Q: How does this starting minibinder sit on its target, a bacterial ferrous iron transporter FeoA domain-containing protein?

Binder: MEEEESDASEEKLRKLVKLIIKEVLRWIRSGGGRVSAREVLERLEEAYEALGKDKKKFIKAFKELMEKVGSLSEFFRRFFEEFLKLD

Target: MGKIEAAFHKRLKECPDQTVRLLVRVTGDISQATTRLTELGATVLRSFTLTDTVAVTCSGSTAAALLQEPWVQAIEEDRQVFTQSNGAENQGSSQGGKHDRNQDRVCTG

Computed backbone of the complex, before any changes:
Amino acid sequence: MGKIEAAFHKRLKECPDQTVRLLVRVTGDISQATTRLTELGATVLRSFTLTDTVAVTCSGSTAAALLQEPWVQAIEEDRQVFTQSNGAENQGSSQGGKHDRNQDRVCTG
Amino acid sequence: MEEEESDASEEKLRKLVKLIIKEVLRWIRSGGGRVSAREVLERLEEAYEALGKDKKKFIKAFKELMEKVGSLSEFFRRFFEEFLKLD
Repeated sequence: MGKIEAAFHKRLKECPDQTVRLLVRVTGDISQATTRLTELGATVLRSFTLTDTVAVTCSGSTAAALLQEPWVQAIEEDRQVFTQSNGAENQGSSQGGKHDRNQDRVCTG
Repeated sequence: MEEEESDASEEKLRKLVKLIIKEVLRWIRSGGGRVSAREVLERLEEAYEALGKDKKKFIKAFKELMEKVGSLSEFFRRFFEEFLKLD
């Protein structure tokens, strides 16, 4: 229903200067969307006709501003996709180093 | 009036979409399951570009699937959790 996952939106607001990699789902002409994204300060990496999606990088503040555009249907972070989402394979990841996983929460305070 | 090819044709197109999606998911698994969402979209786009004359029918059927799920993240989750039962 919403254009953006709530946890990701919160991170954009907390870290407006952080560079993020987005998949932006758009309406209308995808060529016009890439032009508009560039004008708004995003760097367009590639567009996808099948999914009406544009891959970009931009600041967190630019990503949040995209939510105001009527031609933006959704934005999602371009992140890893696992074939297993269970925790069973995390058994081998070990606990070392995982304790500092919340580092991006302190980017601006 | 040309009516009834539409039911049989639509079913064949939906099977084609599911087959292509299953091929992409199998590719992800063979690579160790660590691909970005962007890489999945690249593979789907490549499969779409290879269709030739079926492109318009395929994109219509694919977008109907996408409307059911609402987002790319939800699309991937459904295929990992629910659509993996498809043979």

A: Binder V35 pairs backbones with target V81, while helix 2 lays L41 against target L23 and F48. Binder E45 hydrogen-bonds to the target's T49–L50 loop. All structures and outcomes here are computed, not measured, with changes in binding read from how a structure predictor rates each interface.

Q: The start is our template. What does A37I+F75M do?

A: It ranks better and becomes the template. I37 keeps alanine's backbone hydrogen bonds to target D78 and R79 and adds hydrophobic contact with target L23 and V81. M75 also reaches that valine, which F75 did not. The pose shifts, and either swap could be responsible.

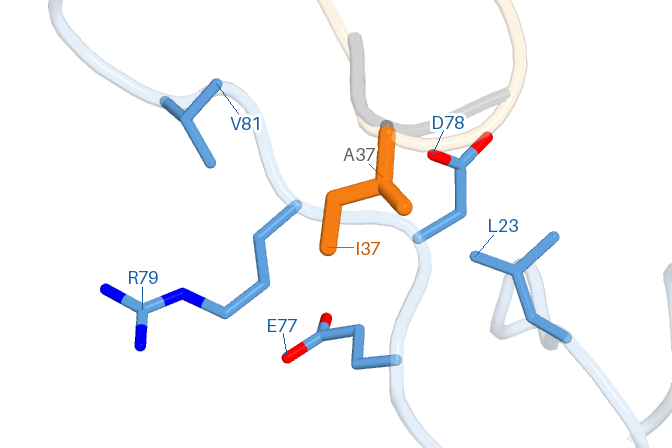
A37I, old side chain gray and new orange, with target L23, D78, R79 and V81 in blue. In every panel, a dashed line is a polar contact in that particular model; the text goes by what most predictions agree on, which may be fewer bonds.

Q: And E45D+F58L?

A: Predicted binding is far weaker, and the binder cannot be placed reliably. Aspartate may be too short for E45's hydrogen bonds, though the F58 ring that met target L50 is also gone.

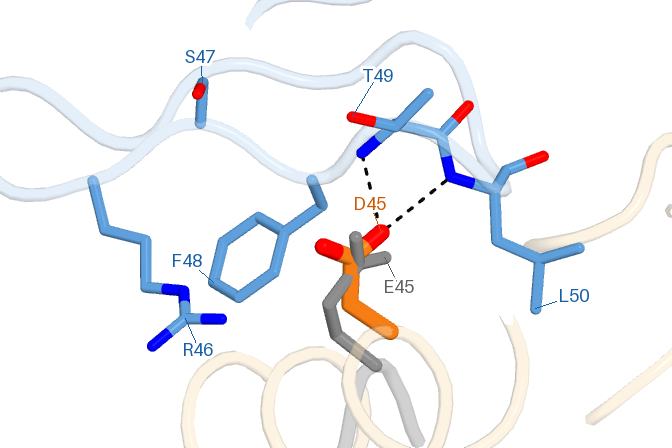
E45D beside target F48, T49 and L50.

Q: How about R34H+K85S?

A: It ranks about level, so the template stays. H34 loses arginine's hydrogen bond to target Q80, and S85 loses a salt bridge to target D52. Both interactions seem dispensable, although a new backbone bond from binder V35 may compensate.

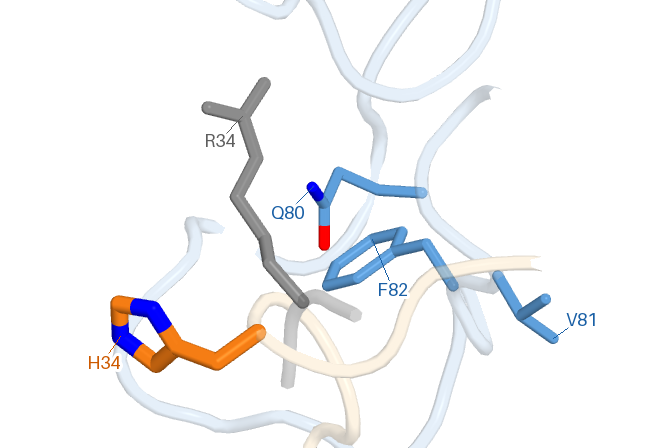
R34H near target Q80 and F82.

Q: What happens with I37W+F79M?

A: Predicted binding hardly changes, and neither swap is kept. W37 still meets target L23 but loses the backbone bonds, while M79 gives up a faint contact with target V81. The contacts don't explain why this costs so little.

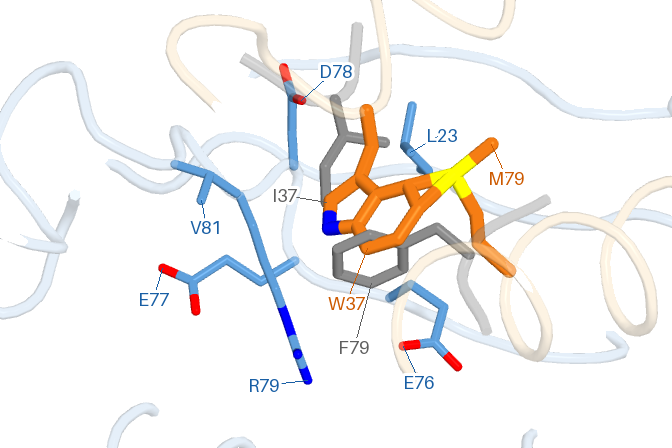
I37W+F79M with target L23, D78, R79 and V81.

Q: And R34F+I37Y+L84F?

A: That design is inferior by the score. F34 drops the bond to target Q80 and Y37 the backbone bonds, while F84 adds target T51. Similar losses were tolerated separately, so the cause is unclear.

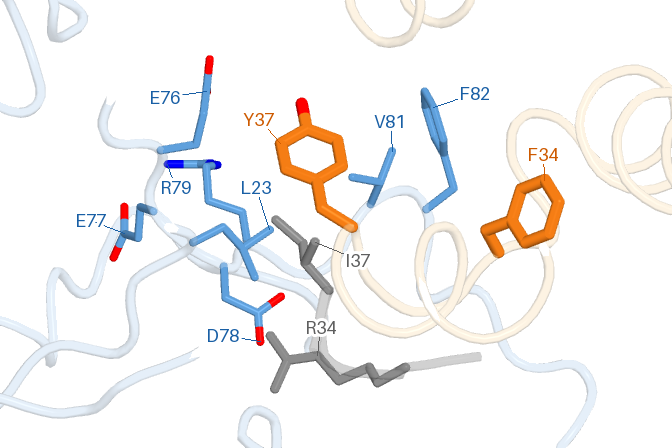
I37Y+R34F near target L23, V81 and F82.

Q: What about D7L+R38F?

A: It roughly ties with the template, which stays. Binder position 7 makes no lasting contact. F38 gives up a salt bridge to target D78, but removes a like charge near target R21 and lies against target R46. These effects may cancel.

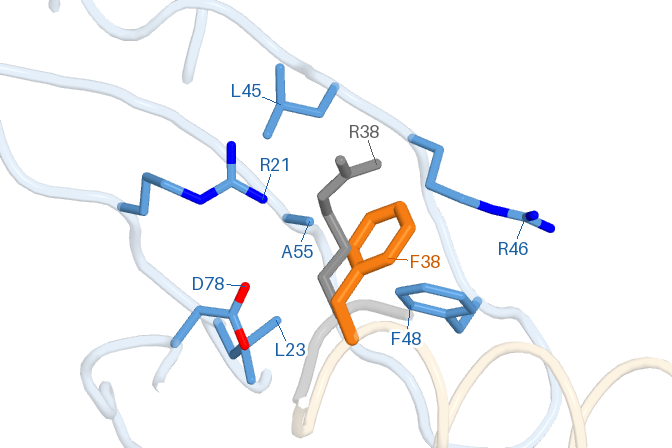
R38F among target R21, R46, F48 and D78.

Q: How does F76R+F83L fare?

A: The ranking is much the same, so it is set aside. R76 leaves target V81, and L83 only grazes target R25 and T51, where phenylalanine covered target T51, T53 and E76. Neither ring appears essential here.

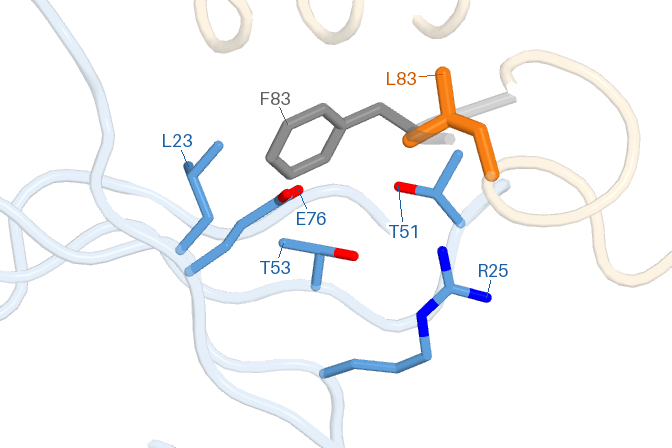
F83L facing target R25, T51 and T53.

Q: And R29K+E45L+K55L?

A: It is predicted to impair binding severely, leaving no trustworthy placement. Leucine side chains cannot reproduce E45's hydrogen bonds or K55's salt bridge to target D52. Those losses probably matter more than changing R29, which only brushed target T83.

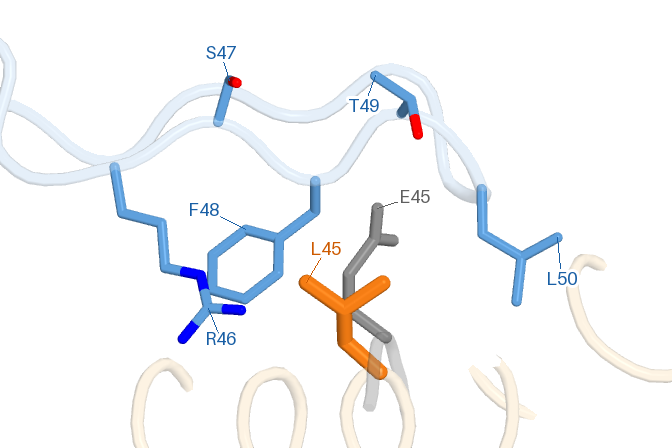
E45L by target F48, T49 and L50.

Q: What does R38M+S71H give?

A: No real change in rank, and no new template. M38 preserves contact with target F48 and A55, again suggesting that arginine's charge is optional. Binder position 71 stays clear of the target.

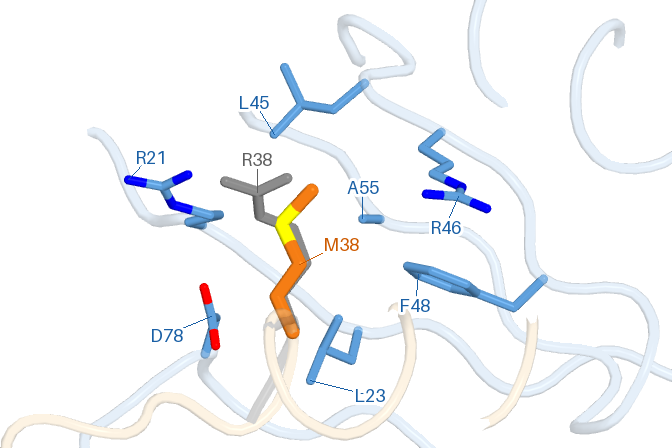
R38M with target F48, A55 and D78.

Q: How about R29M+K68L+F79I?

A: This is predicted to improve binding and becomes the template. I79 settles against target V81, which phenylalanine only skimmed, so a branched aliphatic chain may fit better. M29 remains marginal and L68 makes no steady contact, but binder G33 and V35 now engage target T83. No single swap can take the credit.

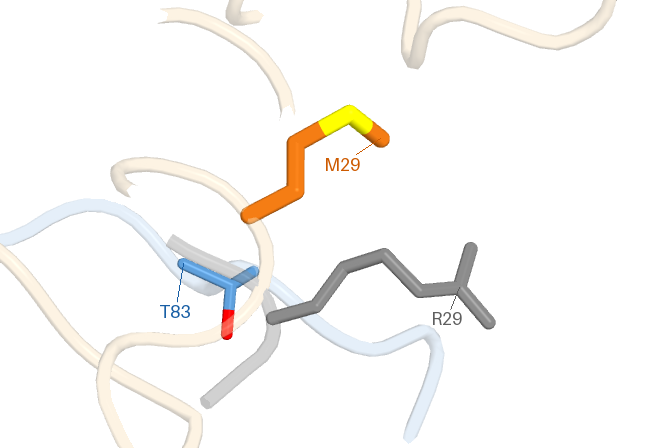
R29M near target T83, with the old binder overlaid on the new pose.

Q: And L41K+R78K+F83R?

A: It ranks far worse. L41 and F83 both covered target L23, and their charged replacements abandon it. K41 hydrogen-bonds to target T53 and R83 pairs with target E76, yet the pose shifts and binder I37 loses its backbone bonds. Charge probably suits this hydrophobic patch poorly. Binder position 78 remains out of contact.

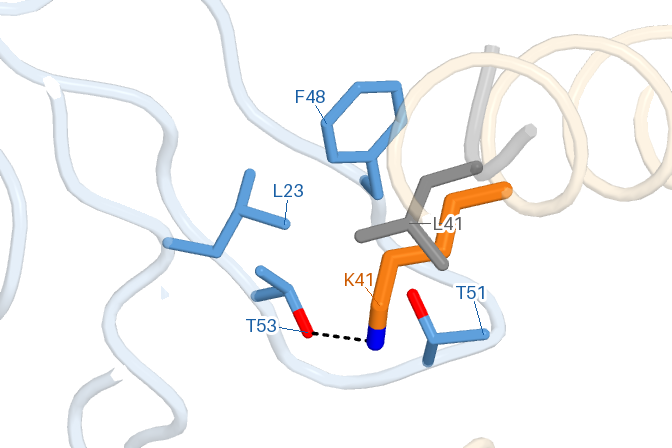
L41K among target L23, F48, T51 and T53.

Q: What comes of S36N+E45G+F76L?

A: Binding is predicted to diminish sharply, and the pose becomes uncertain. Binder S36 was peripheral, while F76 lay along target V81 to T83. The likeliest cause is G45, which has no side chain to hold the target's T49–L50 loop and may loosen helix 2.

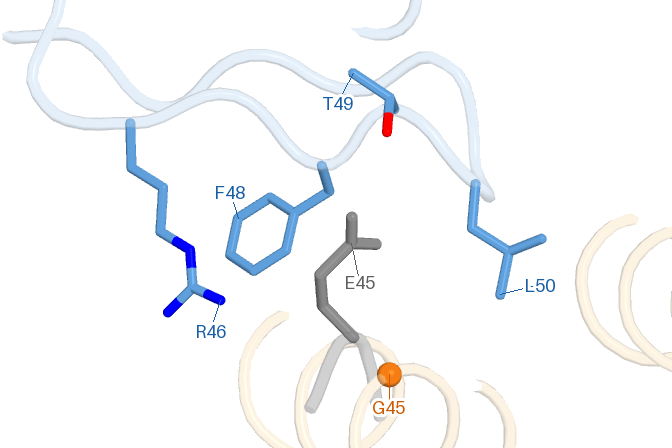
E45G opposite target F48, T49 and L50.

Q: And I37L+E45A?

A: It is far inferior by the score, with no dependable pose. Alanine cannot make glutamate's side-chain hydrogen bonds. I37L may contribute, but every design replacing E45 has fallen this way, which implicates it without isolating it.

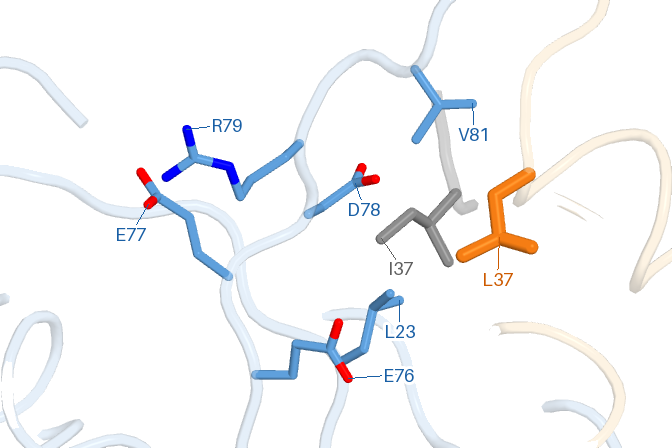
I37L near target L23, D78 and R79, with the variant overlaid on the earlier pose.

Q: What about R38F+V69F+F76L?

A: It is predicted to bind more tightly and takes over as template. F38 rests against target R46, F48 and A55, and binder E42 gains a salt bridge to that arginine. Both features appeared in the neutral D7L+R38F design, so the other swaps or the newer template probably matter. F69 has no steady contact, L76 keeps only target T83, and binder M29 now engages target T83 and Q84.

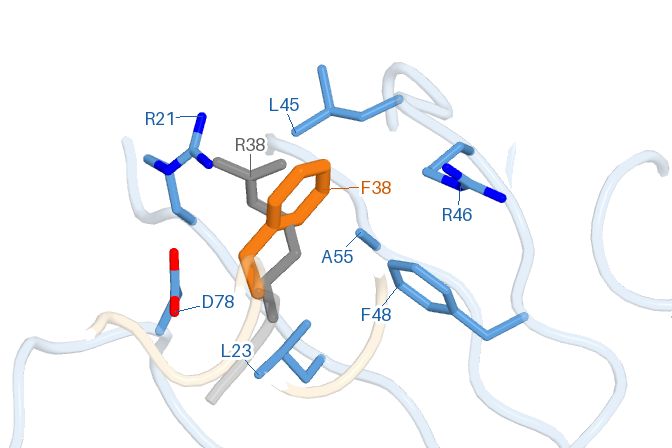
R38F beside target R46, F48 and A55.

Q: How does L51A+S71N do?

A: It is superior by the score and is carried forward. Binder position 51 is off the interface, and N71 keeps serine's backbone pairing with target S85, while binder L72 loses its bond to that residue. These contacts leave the gain unexplained.

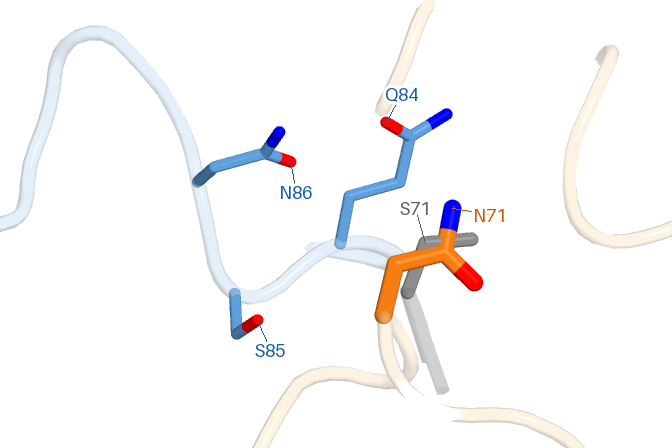
S71N alongside target Q84, S85 and N86.

Q: And I21V+L72Q+D87V?

A: Much weaker binding is predicted. Binder positions 21 and 87 stay out of contact. L72 only skirted target T83 to S85, whereas Q72 hydrogen-bonds to target R79 and F82. The pose shifts, and binder V35 loses target T83 while binder K55 loses its bond to target T49.

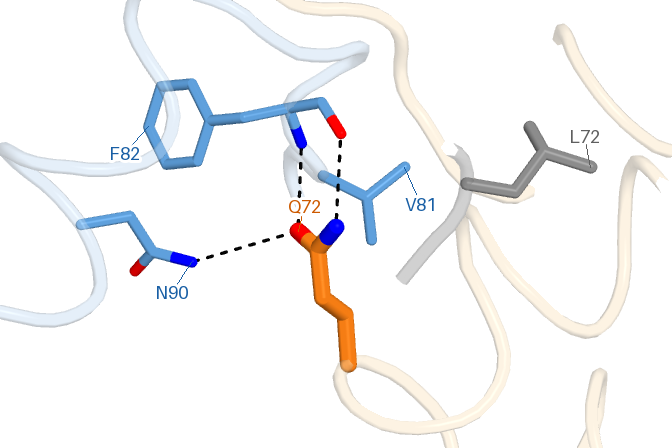
L72Q near target V81 and F82, with the old binder superimposed on the new pose.

Q: What about M1N+G31K+L72Q?

A: This ranks far worse too. N1 and K31 make no lasting contact, and Q72 forms the same bonds in a shifted pose, with those two losses recurring. The shared swap is the likely cause: new hydrogen bonds need not repay a disturbed interface.

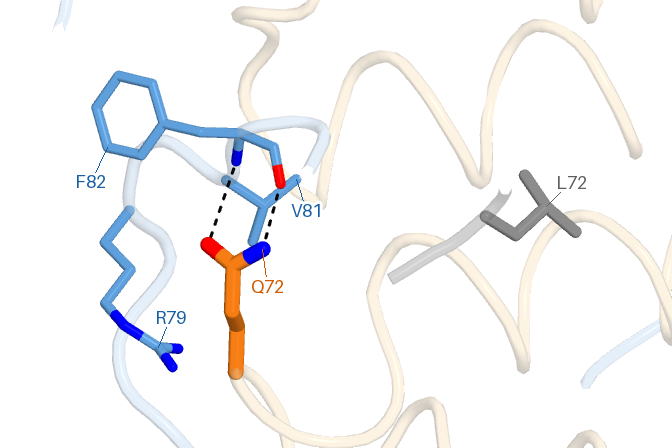
L72Q with target R79, V81 and F82, the old binder aligned to the new pose.

Q: Which design is best overall?

A: The one carrying R29M+A37I+R38F+L51A+K68L+V69F+S71N+F75M+F76L+F79I. It ranks far better than the start and has a confidently predicted interface.

Its sequence: MEEEESDASEEKLRKLVKLIIKEVLRWIMSGGGRVSIFEVLERLEEAYEAAGKDKKKFIKAFKELMELFGNLSEMLRRIFEEFLKLD

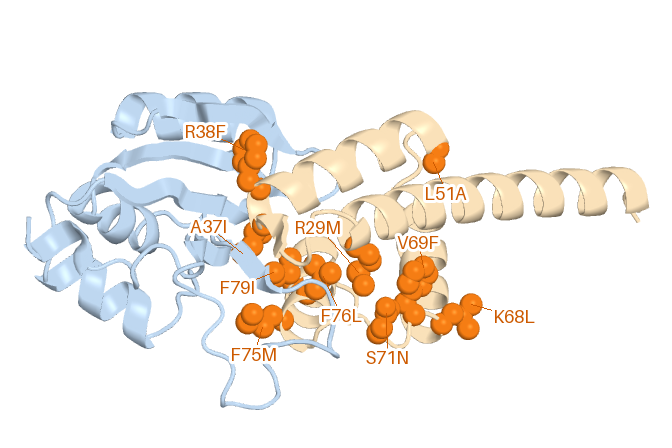
The final complex, target pale blue and binder pale orange, with changed side chains as orange spheres.

Q: What does this target want from a binder?

A: The predictions favor glutamate at binder position 45, with the reach and polarity to hold the target's T49–L50 loop. They favor hydrophobic I37, L41 and F83 around target L23, and M75 and I79 against target V81. Binder position 38 accepts arginine, methionine or phenylalanine beside target F48. Backbone bonds from binder G33, V35, I37, N71 and S73 run along target D78 to S85, so that stretch appears to depend on alignment as much as on side chains. The predictions argue against replacing binder E45, putting positive charges at binder positions 41 and 83 together, or placing glutamine at binder position 72.